# A nanobody against intraflagellar transport protein 27 homolog

The nanobody covers a patch of intraflagellar transport protein 27 homolog, from Polyneoptera, where an aromatic-rich strand lies among helices and a loop. Hydrophobic side chains share this surface with several glutamates.

Target sequence: MPNILRSKCAIVGDSTVGKTAVTQMFISDGRNFPKNYNLTCGVELGIRTVSIPDTDDVVELFLYDSSGRDLYADYLPKYWHEPNMLLAVYDVTSQISLDSVGRWVSMVRNSIPVRGASNAPGVLFGNKTDLKERRTVSPKAGASLAERLGLQYFEGSAKENYGIEEPFYLLAHEWHKFITEKRAGFDLIT

Starting nanobody: EVQLLESGGGLVQPGGSLRLSCAASGFTFSKNVMSWVRQAPGKGPEWVSGIGPVPGKTYYADSVKGRFTISRDNSKNTLYLQMNSLRAEDTAVYYCAKTVGLRGIADVLYRGQGTLVTVSS

Co-folded model of the target and the binder:
């Protein structure tokens, strides 16, 4: 029987960057009835499993798709209470959405109950790379911000289903590695 | 500072094989997308192959699919490209690249100096 490892991922970013499209495009590759239900105050929950190669293990990702509107900001930590990881989304055609990323990342990290917020896996995703003529944020600019924030950097396009899986696979793999190493260390102590 | 050092290029006959290596430093290799990009004389850059940080996730241009194999050794911070059944049109400078996506040239953040592969005779 596979081990099922569960994790909570906060998905954040401004309201127009395509967070929901990124999340739903990932969930729909699971095809067979992703579980979604609406929370009040602009947070949606999606669920998808990721199989870990060369093991019988799966990681079940609970994806909290958060509103990008400031008026909901006070409510978001209440719904995330214990996130283990984050995905911050910005729009490569909008410098303003990149400038907002630091605030979103800080908000999530303040919600993490363990002081290992810098140890929690995190990704910055530059969406809408299909809009080449409208692009205003260079790949180096996005990658530089990710590095400063301690996030891994990916870009792609939800519209083209390009680069969508890789951020989530990295998050799932990092979570699996963390839990597996923690269990090994615990066994040595006990 | 990111450093990418390619090796393993050379002269090879059509149908032959070569294995390219790339030593990487200055970033967390195991968590990053890596790619091979090539540029033939007088032509623009061409994406060849990409590999994600998750084991078993590899991607290839149609022109090399079935002949080339990308791999990585995260314990040695090394990227590899095994090139089999080489053809004259594979002649190019091959670049190891740290990329932000798995396909396409526009996603290259850093590349190395390149290693020349010549398929001739």
């Amino acid at each position: 029987m596979p081990n099922i490892l569960r994790s909570k991922c906060a998905i954040v970013g401004d309201s127009t960057v395509g967070k929901t499209a990124v999340t739903q495009m990932f969930i729909s590759d699971g095809r067979n009835f992703p579980k979604n239900y609406n929370l009040t105050c602009g947070v949606e929950l999606g669920i998808r499993t990721v199989s870990i190669p060369d093991t019988d293990d799966v990681v079940e990702l609970f994806l909290y798709d958060s509103s990008g509107r400031d008026l909901y900001a006070d409510y978001l930590p209440k719904y995330w209470h214990e996130p283990n990881m984050l995905l911050a989304v910005y729009d490569v055609t909008s410098q303003i959405s990149l400038d907002s990323v630091g605030r979103w990342v800080s908000m999530v990290r303040n919600s993490i109950p363990v002081r290992g917020a810098s140890n929690a896996p995190g990704v910055l995703f530059g969406n809408k790379t299909d809009l080449k003529e409208r692009r205003t944020v260079s790949p180096k600019a996005g990658a530089s911000l990710a590095e400063r924030l301690g996030l891994q950097y990916f870009e792609g396009s939800a519209k083209e289903n390009y680069g969508i899986e890789e951020p989530f696979y990295l998050l799932a793999h990092e979570w699996h590695k963390f839990i597996t190493e923690k269990r090994a260390g615990f066994d040595l102590i006990t | 500072e990111v450093q990418l050092l390619e090796s393993g290029g050379g002269l090879v006959q059509p149908g032959g094989s070569l294995r390219l290596s790339c030593a990487a430093s200055g970033f967390t290799f195991s968590k990053n997308v890596m790619s091979w990009v090539r540029q033939a004389p007088g032509k623009g850059p061409e994406w060849v192959s990409g590999i994600g940080p998750v084991p078993g996730k590899t991607y290839y241009a149609d022109s090399v699919k079935g002949r080339f194999t990308i791999s990585r050794d995260n314990s040695k911070n090394t990227l590899y490209l095994q090139m089999n059944s080489l053809r004259a049109e594979d002649t190019a400078v091959y670049y190891c690249a740290k990329t932000v996506g798995l396909r396409g040239i526009a996603d290259v953040l850093y590349r190395g100096q390149g290693t020349l592969v010549t398929v001739s005779s």

Numbering runs sequentially along each chain, with no antibody scheme. The structures and outcomes are all computed, so any difference in binding is a prediction rather than a measurement. Each trial changes the nanobody, beginning from the best design so far.

## Trial 1

K31R/A106E ranks far higher than the start, and both changes carry forward. In CDR1, Arg31 keeps the lysine's contact with target Gln152 and its salt bridge to Glu174, and adds packing against Leu170 and Glu174. Binder position 106 only grazes target Pro139, before and after, while CDR2 contacts shift. The broader arginine tip plausibly helps, but neither change is tested alone.

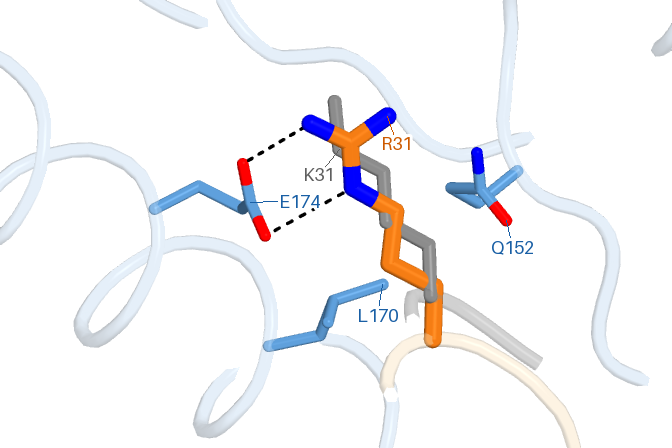
K31R, with the old side chain gray, the new one orange, and target Gln152, Leu170 and Glu174 blue. Each close-up shows one of several predicted models, with close polar atoms joined by dashes; some don't hold up in repeat predictions, and the text doesn't count them.

## Trial 2

G101R/R103Y ranks far lower. Binder Arg103 had rested against target Tyr162 with a backbone hydrogen bond, and Gly101 had brushed the same tyrosine. The variant cannot be placed reliably, so crowding in CDR3 is only a guess.

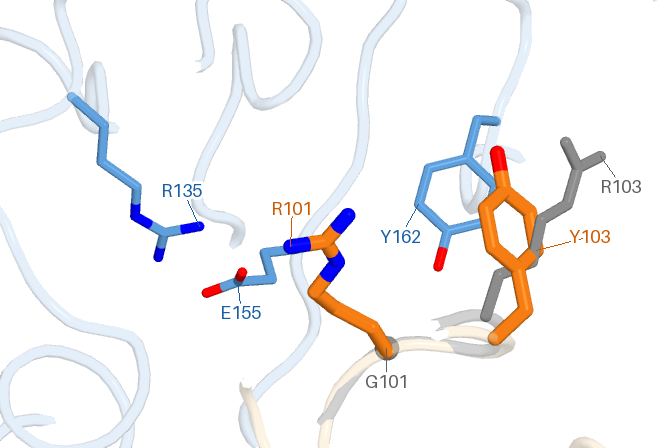
G101R/R103Y with target Arg135, Glu155 and Tyr162.

## Trial 3

With K57Y/E106Y, the design ranks far lower. Binder Lys57 had only skimmed target Glu165 and Glu166, as Glu106 had Pro139. Two charges give way to bulky rings and the binding mode becomes uncertain, which those faint contacts do not explain.

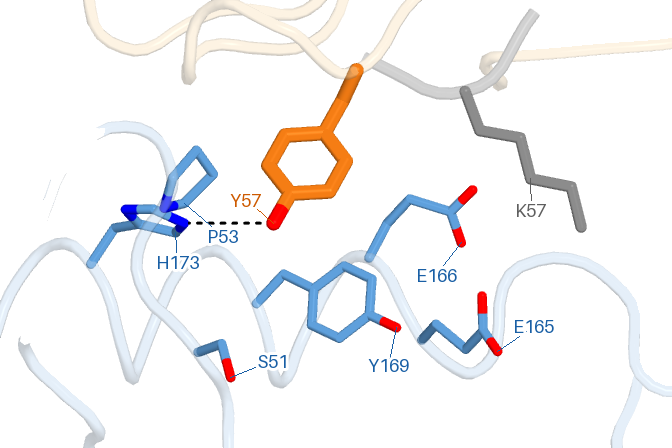
K57Y with target Glu165, Glu166, Tyr169 and His173.

## Trial 4

G52F/L109I ranks far lower. Binder Phe52 reaches target Phe154 and Glu166, where glycine made no lasting contact, and Arg103 gains a salt bridge to target Glu160. However, Ile109 keeps target Lys140 but loses Ala143, and binder Leu102 comes off Glu166. The new contacts may come at the expense of a better existing fit.

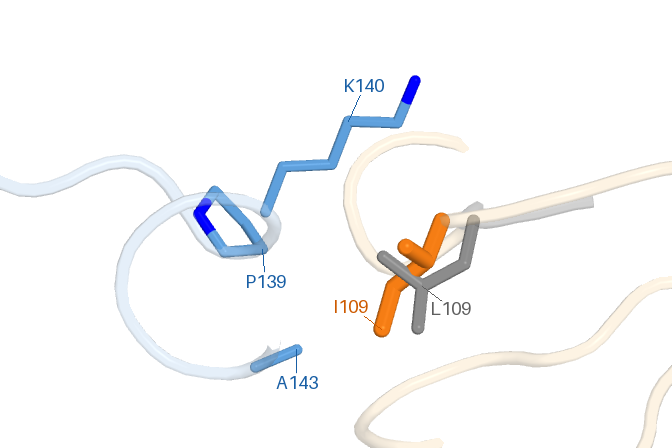
L109I with target Pro139, Lys140 and Ala143.

## Trial 5

The pair L102K/D107T ranks far lower. Binder Leu102 had lain against target Tyr162 and Glu166, its backbone bonded to the tyrosine, while Asp107 sat near the like charge of target Glu155. Any relief of that repulsion seems outweighed, though no dependable structure shows how.

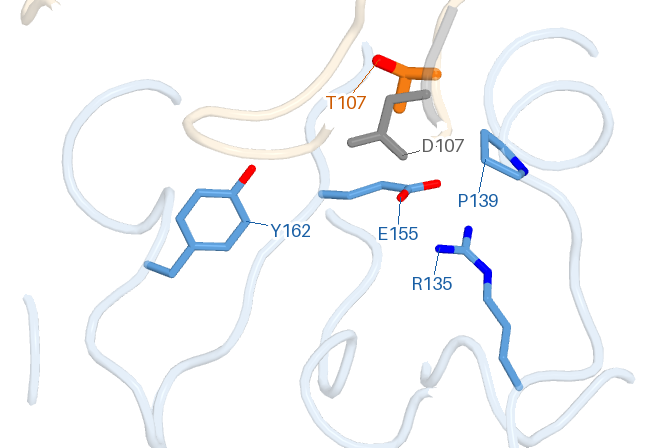
D107T laid onto the earlier design's pose, with target Arg135, Pro139, Glu155 and Tyr162.

## Trial 6

Y59K ranks lower. Binder Tyr59 had hydrogen-bonded to target Glu166, whereas the lysine merely brushes Tyr162. Binder Leu102 also loses its packing on Glu166. A positive charge looks suited to this acidic area, but it forms no salt bridge.

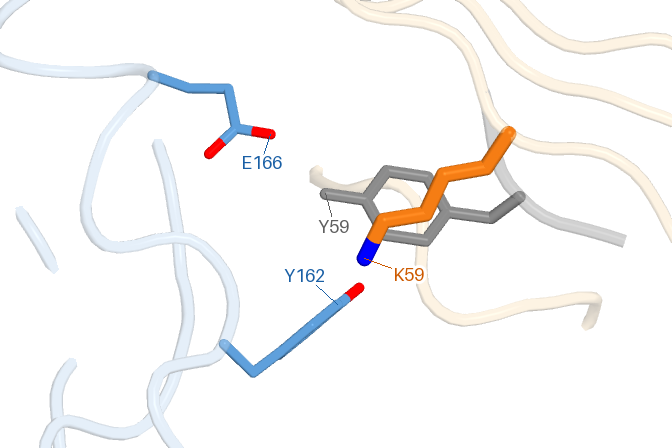
Y59K with target Tyr162 and Glu166.

## Trial 7

On its own, D107W ranks far lower. It removes the negative charge near target Glu155, but leaves the nanobody's placement unresolved. The indole may be too large for the space the aspartate occupies.

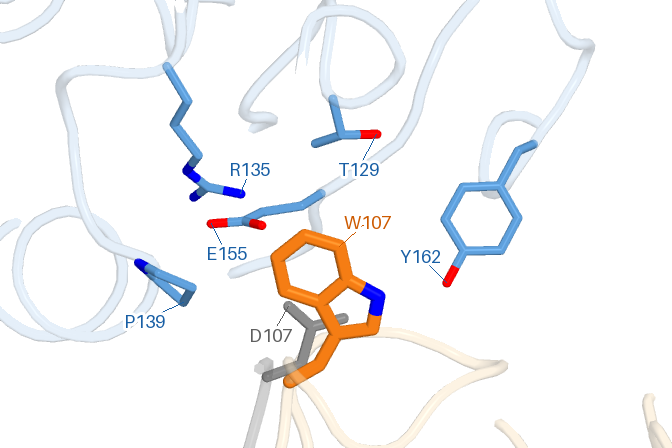
D107W with target Arg135, Pro139, Glu155 and Tyr162.

## Trial 8

Y59R ranks lower. The arginine finds no stable partner, and target Glu166 again loses both the hydrogen bond and the packing from binder Leu102. Together with Y59K, this suggests that a hydroxyl held on a rigid ring serves better here than a flexible cation.

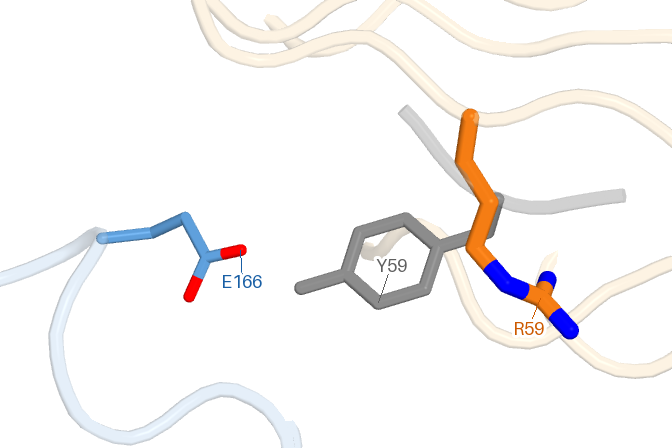
Y59R with target Glu166.

## Trial 9

The V100M variant ranks far lower. Binder Val100 had nestled against target Pro139, Tyr153 and Glu155, and with methionine no trustworthy complex emerges. A short, branched side chain probably fits against this strand better than a long one.

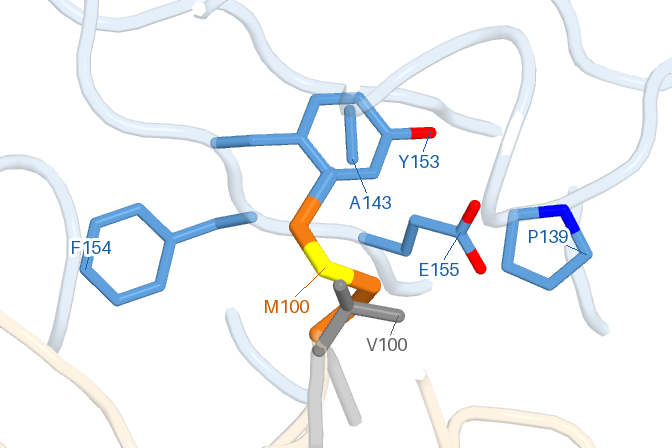
V100M with target Pro139, Tyr153, Phe154 and Glu155.

## Trial 10

R31Y/V54Y ranks lower. Binder Tyr31 trades the salt bridge to target Glu174 for a hydrogen bond and leaves Gln152. Tyr54 keeps target Tyr169 but exchanges Leu170 and His173 for the target's Pro53. Binder Val33, Tyr59 and Leu102 lose contacts too, as though the rings unsettle the wider interface.

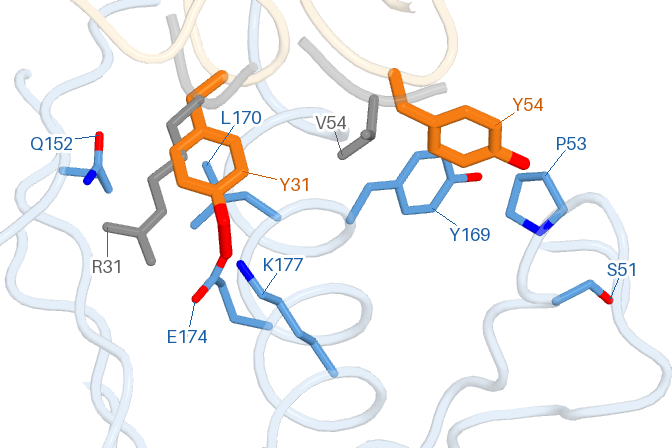
R31Y/V54Y with target Pro53, Gln152, Tyr169, Leu170 and Glu174.

## Trial 11

With V100Y/V108I, the nanobody ranks far lower. Its position on the target is no longer well defined. Binder Val108 had hardly touched target Lys140, so enlarging the closely packed Val100 is the likelier cause, in line with V100M.

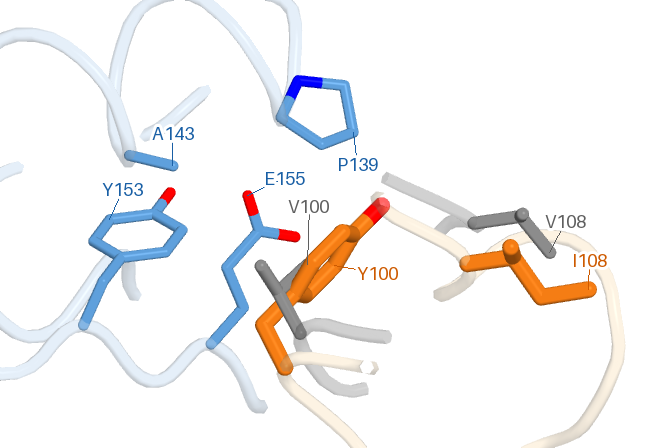
V100Y/V108I with target Pro139, Ala143, Tyr153 and Glu155.

## Trial 12

T58A/G104S ranks higher, and both changes are kept. Neither position holds a steady target contact, before or after. Elsewhere, binder Val100 gains a backbone-to-backbone hydrogen bond with target Glu155, and Asp107 bonds to target Tyr162. An indirect effect on loop shape is plausible, from either change or both.

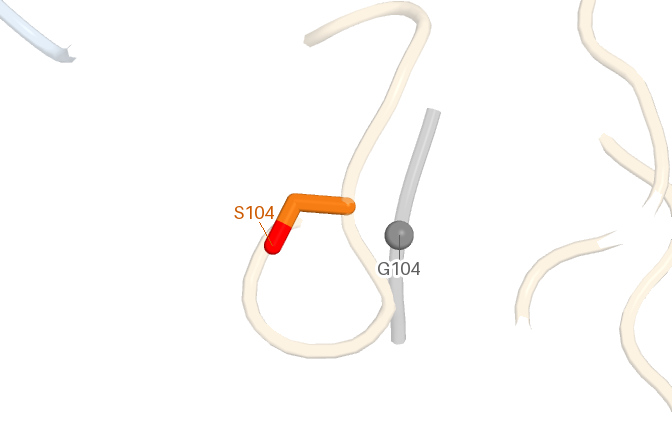
G104S, with no target residue near enough to draw.

## Trial 13

R31N/N32H ranks far lower than the new best design so far. Binder Asn31 still meets target Gln152 and Leu170 but, being short and neutral, loses the salt bridge and packing with Glu174. Position 32 only grazes target Gln152 either way. The lost bridge is a natural suspect, although the histidine may also contribute.

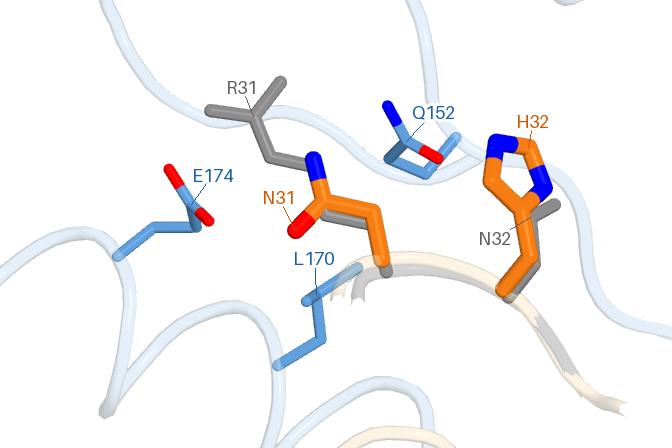
R31N/N32H with target Gln152, Leu170 and Glu174.

## Trial 14

V33M/V100Y ranks far lower. Binder Met33 keeps target Phe154 and adds Glu166. Tyr100 retains target Tyr153 and the backbone bond, but packs against Ala143 in place of Glu155, and binder Arg31 loses its packing on Glu174. Bulk at position 100 again looks unfavorable, though Met33 may share the cost.

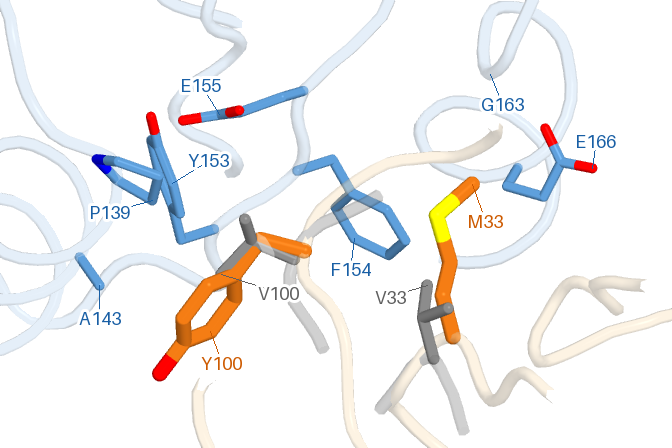
V33M/V100Y with target Ala143, Tyr153, Phe154, Glu155 and Glu166.

## Trial 15

The combination Y59W/G101E ranks far lower. Tryptophan lacks the hydroxyl that bonded to target Glu166, and the new glutamate replaces a glycine lying beside target Glu155 and Tyr162. Repulsion or crowding could follow, but the modelled complex is too uncertain to say.

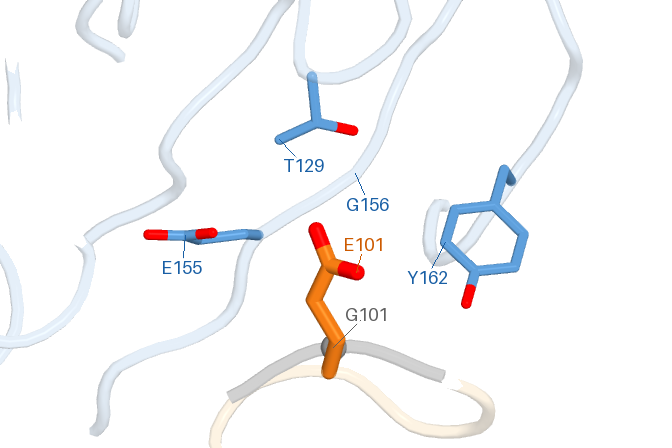
G101E with target Thr129, Glu155, Gly156 and Tyr162.

## Trial 16

N32L alone ranks far lower. Binder Asn32 had scarcely touched target Gln152, yet the variant has no reliable placement. The contacts do not account for this; perhaps the polar amide supports the shape of CDR1.

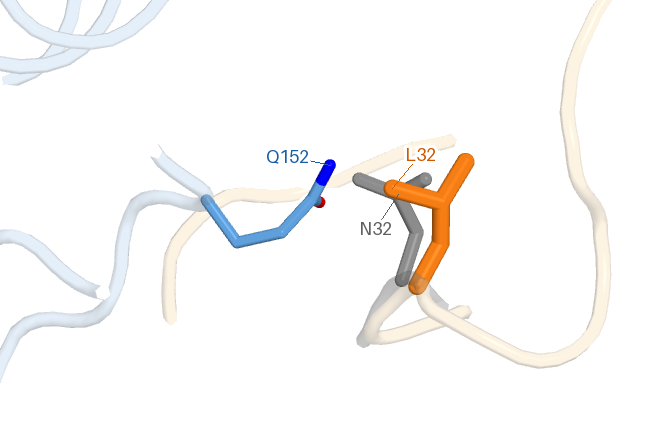
N32L with target Gln152.

## Trial 17

K57R/R103I ranks lower. Binder Arg57 preserves the salt bridge that Lys57 now makes with target Glu165, and Ile103 keeps the packing and backbone bond with Tyr162. These contacts leave the drop unexplained, though one positive charge is lost near an acidic surface.

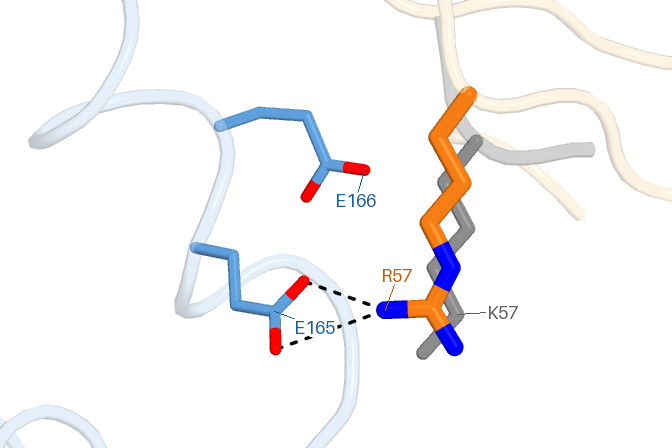
K57R with target Glu165 and Glu166.

## Trial 18

V33I ranks higher and is kept. Like the valine, binder Ile33 lies against target Phe154, with no new partners. Its extra carbon probably fills the space beside the ring more snugly while preserving the branched shape.

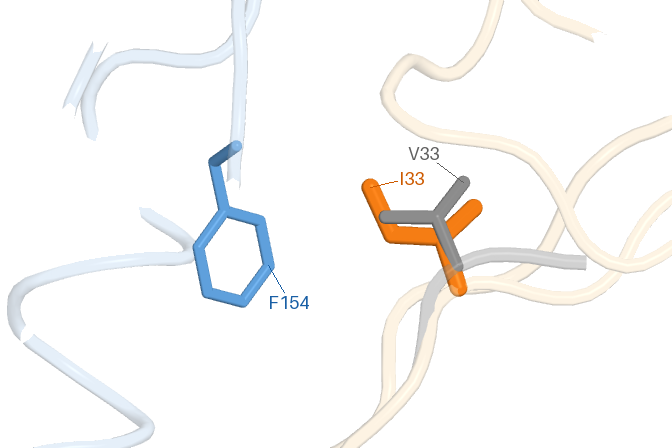
V33I with target Phe154.

## The final design and what the target favors

The best design overall carries K31R/V33I/T58A/G104S/A106E and ranks far higher than the start, with a confidently predicted interface.

Final nanobody: EVQLLESGGGLVQPGGSLRLSCAASGFTFSRNIMSWVRQAPGKGPEWVSGIGPVPGKAYYADSVKGRFTISRDNSKNTLYLQMNSLRAEDTAVYYCAKTVGLRSIEDVLYRGQGTLVTVSS

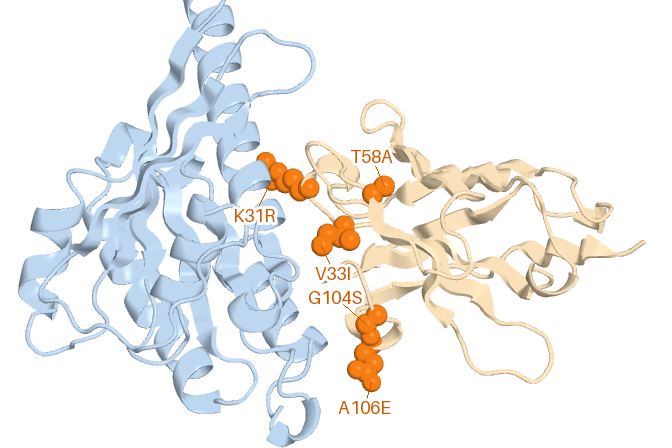
The final complex, with the target pale blue, the nanobody pale orange and side chains that differ from the start as orange spheres.

In CDR1, the predictions favor arginine at 31, spanning target Gln152, Leu170 and Glu174, and a branched hydrophobe at 33, preferably isoleucine, against target Phe154. In CDR2, compact Pro53, Val54 and Pro55 cover target Phe154, Tyr169, Leu170 and His173, while binder Lys57 and Tyr59 offer a charge and a hydroxyl to Glu165 and Glu166.

In CDR3, they favor a small valine at 100 against the target strand at Tyr153 and Glu155. Binder Leu102, Arg103 and Asp107 hydrogen-bond to target Tyr162, and Leu109 covers target Pro139, Lys140 and Ala143. Binder Ala58 and Ser104 are favored as a pair, apparently acting indirectly.

The predictions argue against larger residues at binder position 100, cations at 59, tryptophan at 107 and leucine at 32. Replacing Gly52 or Gly101 also looks risky, although each was changed only alongside another residue.